# Changes to a minibinder against Phytophthora CIAO1

The target is the cytosolic iron-sulfur protein assembly protein CIAO1 from Phytophthora.

Target sequence: MLEELAPRKVPGRPRKRTKAHHSESGAPITFSVAKLVPKFLKHPGTPLKWNLLKPFVPNQSKGLEENVPGQVKSYALDGKVYVWRCEFEHGATEYLEVEELAHCIEKAALANYTIIPST

Starting binder sequence: SDPAEKRRLIEEFAREMSPIATPELLEALLANAEAKARLAESPAEFEDWLNNLAYRARLVGSDEDVQRLLRQLRRQREELERQRRERERRAAQ

The predicted pose of the binder on its target:
């Protein structure tokens, strides 16, 4: 059974923005898979509340992918592997491992979505 | 009927996946299809869900991809069972 390690948050739709994100130390955050994976493994709570884009193939789209916005809601250990529970705008819940999570966040950043929502 | 149509969809899905999935992966894919069939409201909803599962399975290329998908399928099946139990509990009230 997965143990949920963080409280749930109400999902919100990500918005595009023009301003760089910053870490708590003030350095700009780079949203590449290569930088995100080690950060998430060291501090798995880092992406809580972050926005992401995940591809899916809608029925009747003739195989064309669409990217669906979602948000990281919690994380847990499944054995020795972290898993992040994400909720998406079309109602799906997905459990992502670190590599897929980082890829979906990088995709959102490349599309100029706001990754770290303002409070 | 809805149960008969869902059974036909599972059989077609099994035929589509058989040439591209390892036996372990095929067994897991079918277990998840059965779990979703019990939860899906209609055959159309179920078919759409199966099409997306087939799409994900077709992206698997390496042994590591297979193992990752097997873990994802197990988690998905646990979630589907949780949803089914919740539906049954509400129906009994």
């Amino acid at each position: 059974m997965l143990e949920e390690l963080a409280p749930r948050k109400v999902p919100g739709r990500p918005r595009k923005r023009t301003k760089a994100h910053h870490s708590e130390s003030g350095a700009p955050i780079t949203f590449s898979v290569a930088k995100l994976v080690p950060k998430f493994l060291k501090h798995p709570g880092t992406p809580l509340k972050w926005n992401l884009l995940k591809p899916f193939v809608p029925n009747q789209s003739k195989g064309l992918e669409e990217n669906v916005p979602g948000q990281v809601k919690s994380y847990a250990l499944d054995g020795k592997v972290y898993v992040w529970r994400c909720e998406f705008e079309h109602g799906a819940t997905e459990y992502l491992e670190v590599e897929e999570l980082a890829h979906c966040i990088e995709k959102a950043a490349l599309a100029n979505y706001t990754i770290i929502p303002s409070t | 009927s809805d149960p008969a149509e869902k059974r036909r969809l599972i059989e077609e899905f099994a035929r589509e996946m058989s040439p591209i999935a390892t036996p372990e992966l095929l067994e897991a894919l079918l277990a998840n299809a059965e779990a979703k069939a019990r939860l899906a409201e209609s055959p159309a909803e179920f078919e759409d869900w199966l099409n997306n599962l087939a799409y994900r399975a077709r992206l698997v290329g390496s042994d590591e991809d297979v193992q990752r998908l097997l873990r994802q399928l197990r988690r998905q099946r646990e979630e589907l069972e949780r949803q089914r139990r919740e539906r049954e509990r509400r129906a009994a009230q």

All structures and outcomes here come from computational prediction, and none has been measured experimentally.

## Asn52→Trp + Tyr55→Trp + Arg74→His

This variant is predicted to bind more weakly than the starting design, which remains the current lead. In the lead, binder Asn52 and Tyr55 on helix 3 hydrogen-bond to the target's Val57 backbone and Glu65, respectively, while binder Arg74 on helix 4 forms a salt bridge with target Asp78. The variant cannot be placed reliably, so its contacts are unknown.

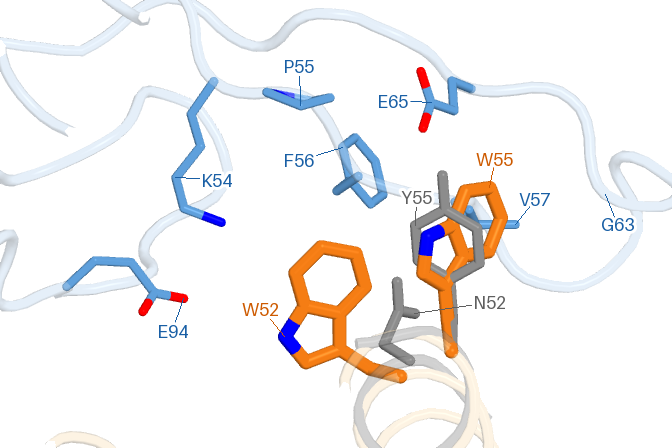
Asn52→Trp + Tyr55→Trp overlaid on the earlier pose near target Phe56, Val57 and Glu65, with old side chains gray, new ones orange and target residues blue. Only one of the repeated predictions is pictured each time, with dashes for its possible hydrogen bonds; the discussion ignores those that don't recur across predictions.

## Asn52→Phe + Tyr55→Trp

Predicted affinity is lower than the current lead's, and no dependable pose emerges. Phenylalanine's side chain cannot hydrogen-bond to the target's Val57 backbone, and tryptophan may fit poorly where binder Tyr55 rests against target Val57 and Glu65.

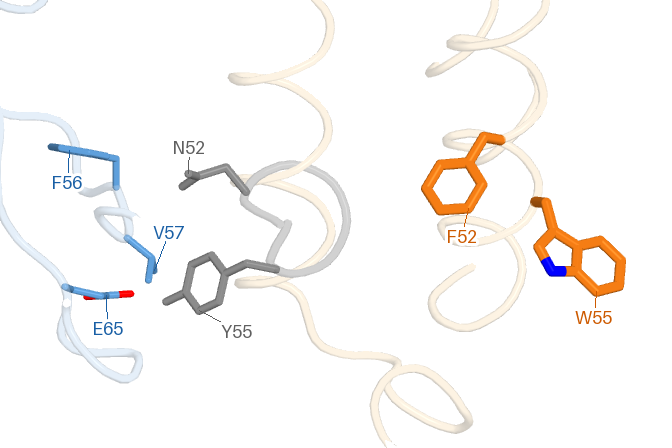
Asn52→Phe + Tyr55→Trp overlaid on the earlier pose beside target Phe56, Val57 and Glu65.

## Asn51→Val + Arg75→Leu

These changes appear highly beneficial to predicted binding, and the variant becomes the current lead. Binder Asn51 has no stable contact, whereas valine packs against target Val57 and Gln60. On helix 4, Leu75 gives up arginine's salt bridges to target Asp78 and Glu97 and lies against target Val83 and Tyr95. Binder Arg71 now reaches target Asp78 and Val81, and binder Arg56 pairs with target Glu100. The gain plausibly reflects added nonpolar packing while the target's acids keep their partners.

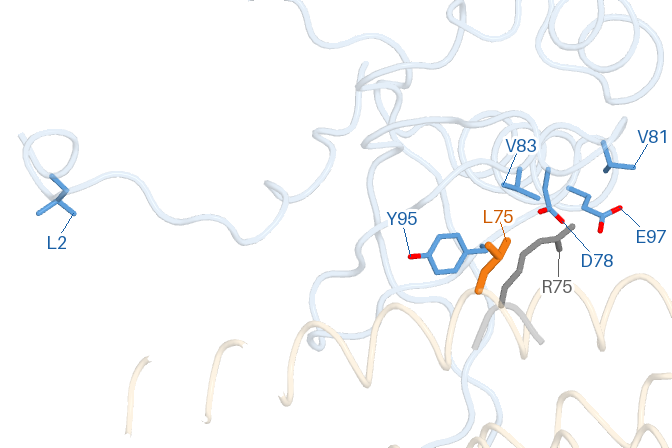
Arg75→Leu among target Asp78, Val83, Tyr95 and Glu97.

## Arg56→His + Arg74→Asn

Modelled binding is much weaker than the current lead's. Binder Arg56 pairs with target Glu100, though it sits near the like charge of target Lys54, and binder Arg74 pairs with target Asp78. Two largely neutral replacements probably forfeit both salt bridges, but the variant's placement is uncertain.

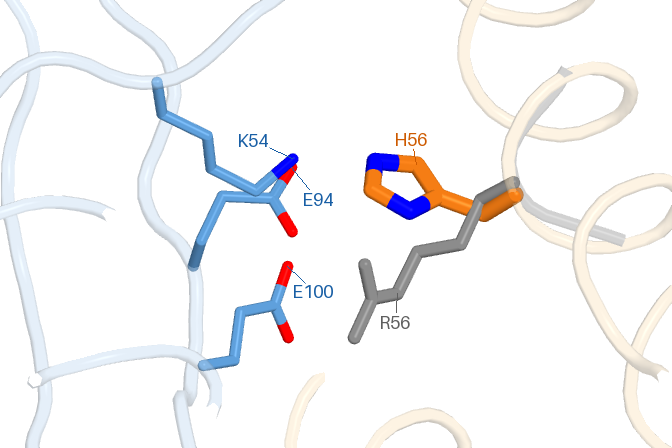
Arg56→His overlaid on the earlier pose near target Lys54, Glu94 and Glu100.

## Arg56→Lys + Leu59→Lys

Computed affinity is higher, making this variant the current lead. On helix 3, Lys56 pairs with target Glu94 instead of Glu100 and no longer crowds target Lys54. Binder Lys59 grazes target Glu65, where leucine makes no lasting contact. Better charge matching may explain the improvement.

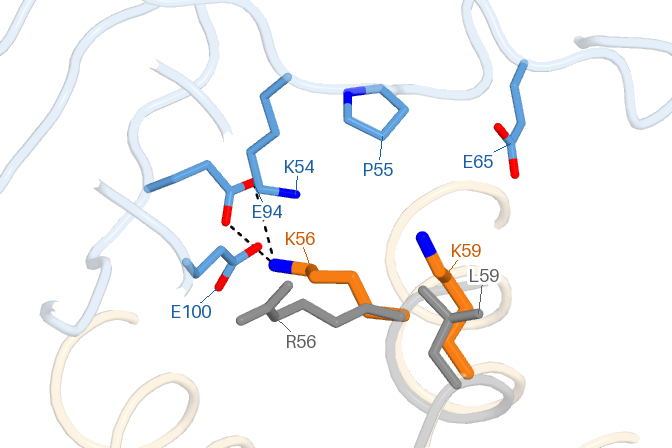
Arg56→Lys + Leu59→Lys with target Lys54, Glu65, Glu94 and Glu100.

## Arg71→Leu + Leu75→Arg + Glu79→Met

This combination appears highly detrimental to predicted binding and leaves the pose unresolved. Leucine cannot reproduce binder Arg71's salt bridges to target Asp78 and Glu97, and restoring binder Arg75 evidently does not compensate. Binder Glu79 only brushes target Tyr95, so its replacement may matter less.

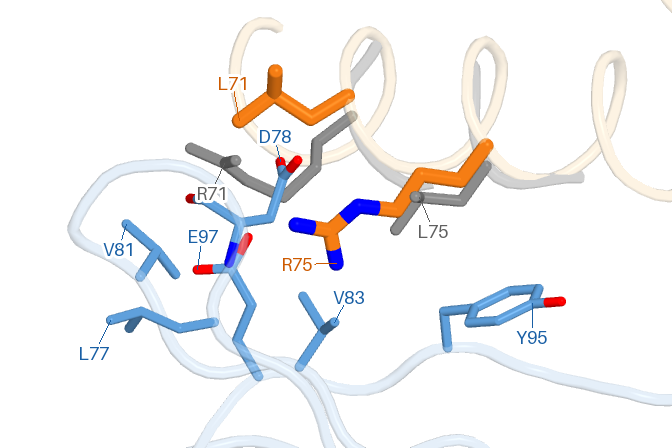
Arg71→Leu + Leu75→Arg overlaid on the earlier pose near target Asp78, Val83, Tyr95 and Glu97.

## Asp48→Gln + Asn52→Leu

The variant is predicted to bind far more weakly than the current lead. Binder Leu52 still packs against target Phe56 but loses asparagine's hydrogen bond to the Val57 backbone. Binder residue 48 leaves target Asn59 for a marginal contact with Phe56. The pose shifts, separating binder Val51 from target Val57, which suggests that Asn52 helps hold helix 3 in register.

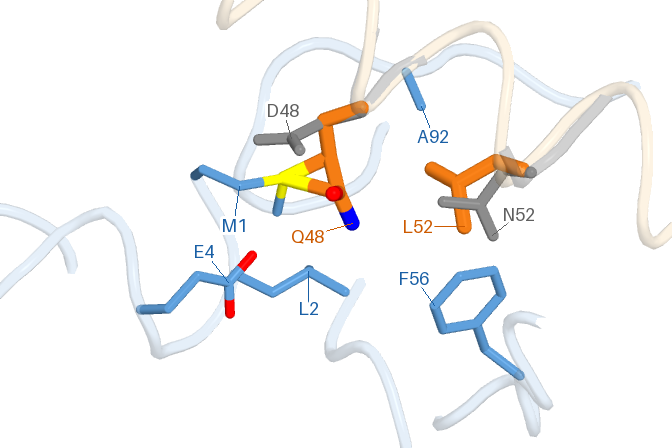
Asp48→Gln + Asn52→Leu near target Leu2 and Phe56, with the old binder overlaid on the new pose.

## Tyr55→Asn + Gln76→Met

Predicted affinity is similar to the current lead's, and neither change is kept. Binder Asn55 only skims target Val57 and Glu65, losing tyrosine's packing and hydrogen bond. Binder Met76 packs against target Thr93 and Tyr95, where glutamine hardly reaches Tyr95. The effects may cancel, or both may be small.

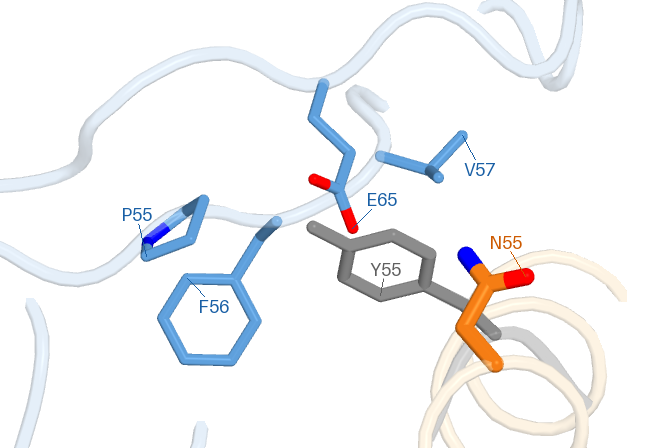
Tyr55→Asn beside target Val57 and Glu65.

## Asn52→Met + Arg74→His

In the prediction, this pair appears very harmful to binding, and no clear pose is found. Methionine lacks the amide with which binder Asn52 engages the target's Val57 backbone, and histidine is unlikely to sustain the salt bridge to target Asp78.

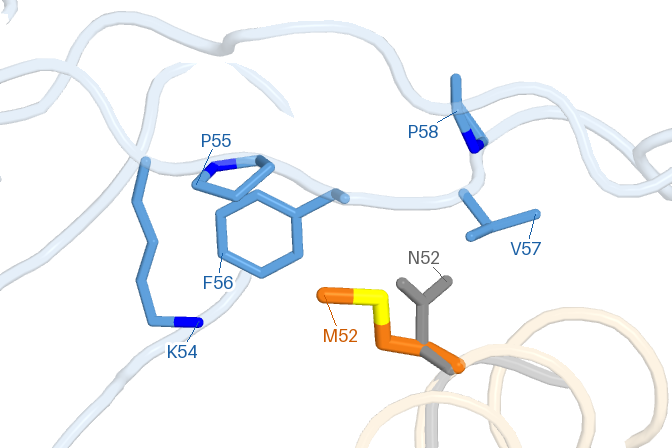
Asn52→Met overlaid on the earlier pose near target Phe56, Val57 and Pro58.

## Ala44→Gly + Asn52→Gln

Computed binding is much weaker than the current lead's, with no trustworthy pose. Glutamine keeps the amide of binder Asn52, but its extra length may misalign the bond to target Val57. Binder Ala44 has no regular target contact, though glycine there could destabilize helix 3.

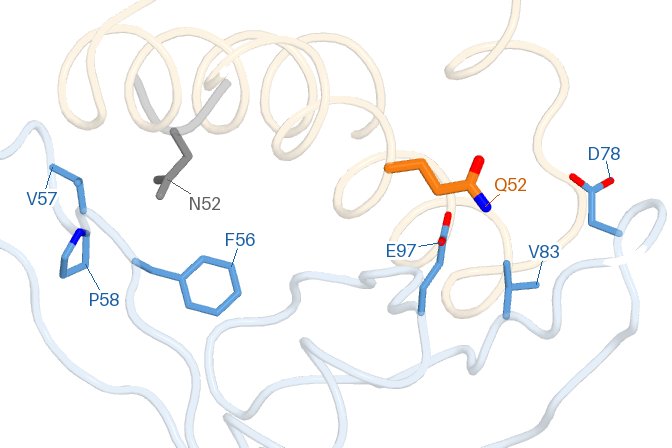
Asn52→Gln overlaid on the earlier pose near target Phe56, Val57 and Pro58.

## Val51→Gln + Arg74→Asn

Expected affinity is far below the current lead's. A polar side chain replaces binder Val51 against target Val57, and binder residue 74 loses the charge that pairs with target Asp78. Either could be responsible, as the new contacts cannot be established.

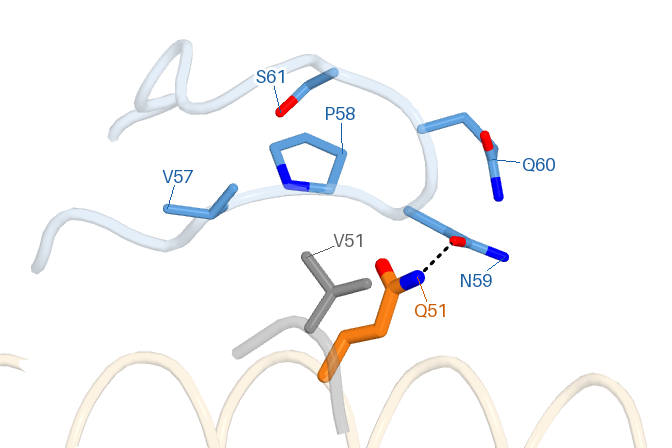
Val51→Gln beside target Val57, Asn59 and Gln60.

## Lys59→Arg + Arg71→Tyr

These changes appear strongly detrimental to modelled binding and leave the binder's placement in doubt. Binder residue 59 keeps its charge, so the likelier cause is Tyr71, which cannot form arginine's salt bridges to target Asp78 and Glu97.

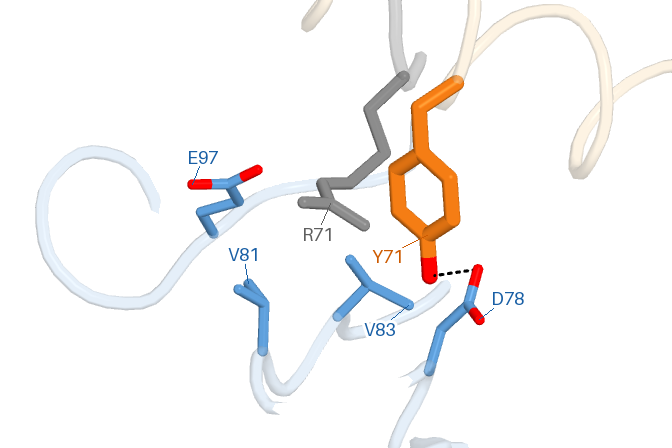
Arg71→Tyr among target Asp78, Val81, Val83 and Glu97.

## Tyr55→Leu + Arg71→Leu

This variant is expected to bind much more weakly than the current lead and has no reliable pose. The leucines can supply neither binder Tyr55's hydrogen bond to target Glu65 nor binder Arg71's salt bridges. The earlier tolerance of Asn55 points toward Arg71 as the costlier loss.

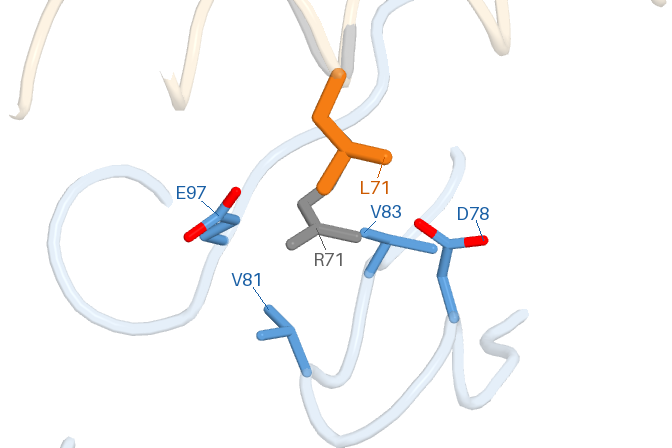
Arg71→Leu overlaid on the earlier pose near target Asp78, Val81 and Glu97.

## Asp48→Glu + Arg71→Ser

Modelled affinity is far lower than the current lead's, and the pose is undetermined. Binder Ser71 lacks both the charge to pair with target Asp78 and Glu97 and, probably, the reach to cover Val81. Lengthening binder Asp48 may also disturb its contact with target Asn59.

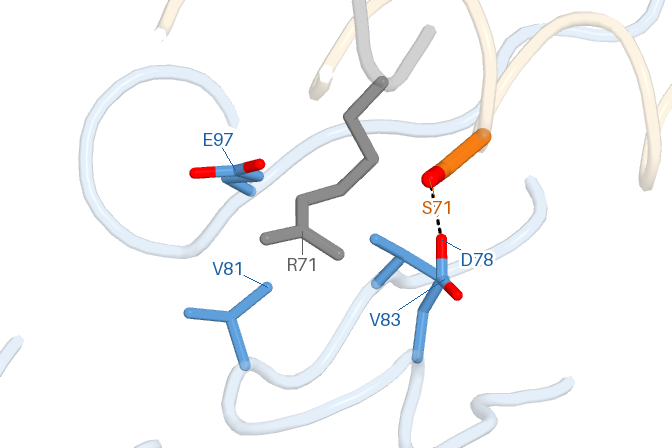
Arg71→Ser among target Asp78, Val81 and Glu97.

## Leu26→Arg + Gly61→Lys

The pair appears inconsequential for predicted binding and is not carried forward. Binder positions 26, on helix 2, and 61, in a loop, make no consistent target contact before or after the change.

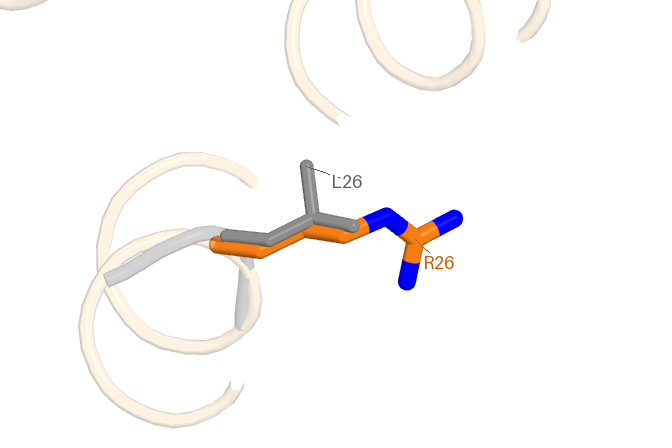
Leu26→Arg, with no target residue near enough to draw.

## Ala44→Glu + Lys59→Tyr + Glu79→His

Predicted binding is weaker than the current lead's. Binder His79 gains packing against target Arg85, Thr93 and Tyr95, while binder Glu44 and Tyr59 make no stable contact. Binder Lys59's light touch on target Glu65 disappears, as does binder Gln72's hydrogen bond to target Glu100. These mixed shifts do not clearly explain the decline.

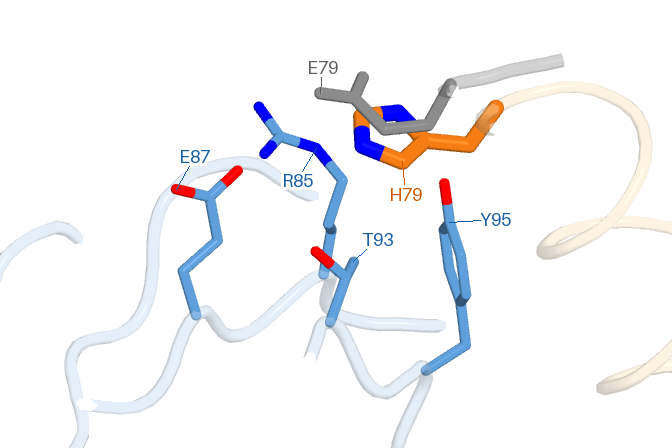
Glu79→His beside target Arg85, Thr93 and Tyr95.

## Asp48→Glu + Arg71→Tyr

Computed affinity falls far below the current lead's, without a credible pose. Losing binder Arg71's charge beside target Asp78 and Glu97 is again a likely cause, although binder Glu48 may contribute.

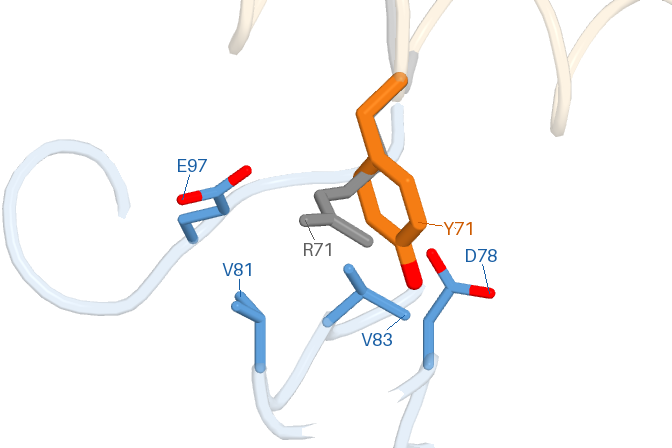
Arg71→Tyr overlaid on the earlier pose near target Asp78, Val81 and Glu97.

## Asp48→Gln + Tyr55→Ser + Gln72→Ala

These changes appear beneficial to predicted binding, and the variant becomes the current lead. Binder Gln48 keeps the packing against target Asn59 and adds hydrogen bonds to the backbone of target Val57, Pro58 and Gln60. Binder Ser55 loses tyrosine's packing but still hydrogen-bonds to target Glu65, and binder Ala72 gives up bonds to target Tyr95 and Glu100. The new backbone bonds may outweigh these losses. The result also suggests that Leu52 drives the decline of Asp48→Gln + Asn52→Leu.

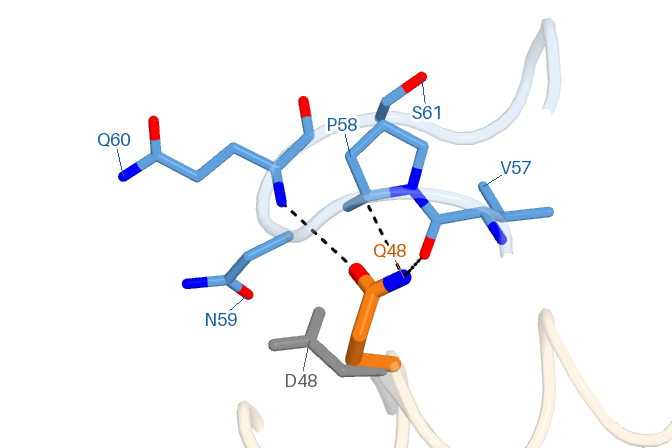
Asp48→Gln beside target Val57, Pro58, Asn59 and Gln60.

## Asp48→Gln + Asn51→Val + Tyr55→Ser + Arg56→Lys + Leu59→Lys + Gln72→Ala + Arg75→Leu

These accumulated changes give the best design overall, which has a confidently modelled interface and is predicted to bind far better than the starting design.

Final binder sequence: SDPAEKRRLIEEFAREMSPIATPELLEALLANAEAKARLAESPAEFEQWLVNLASKARKVGSDEDVQRLLRALRLQREELERQRRERERRAAQ

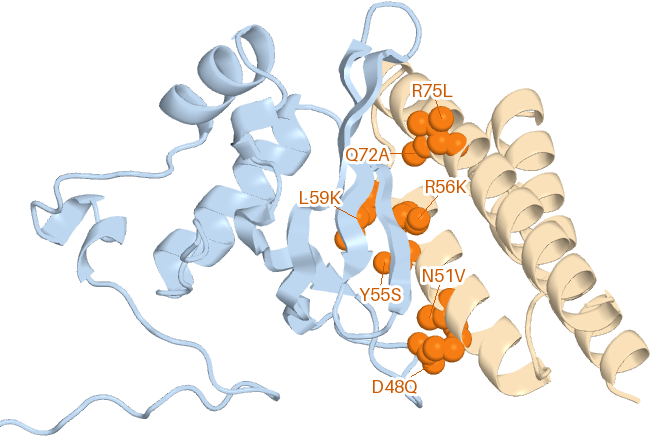
The final complex, with the target pale blue, the binder pale orange and side chains that differ from the start as orange spheres.

Every variant combines changes, so preferences at single positions are inferences. Along the target's Phe56–Glu65 segment, the predictions favor binder amides that bond to the loop backbone, Gln48 and Asn52, with a small nonpolar Val51 against target Val57. Binder position 55 needs no aromatic ring, as serine can bond to target Glu65. Around these contacts, binder Glu47, Lys56 and Lys59 pair with target Lys62, Glu94 and Glu65, respectively.

On binder helix 4, the predictions favor long, positive side chains at the target's acids: Arg71 for Asp78 and Glu97, and Arg74 for Asp78. Beside them, nonpolar binder Leu75 suits target Val83 and Tyr95.

The predictions disfavor enlarging binder Asn52, even to glutamine, and removing the charge of binder Arg71 or Arg74. Every variant that does any of these is expected to bind more weakly.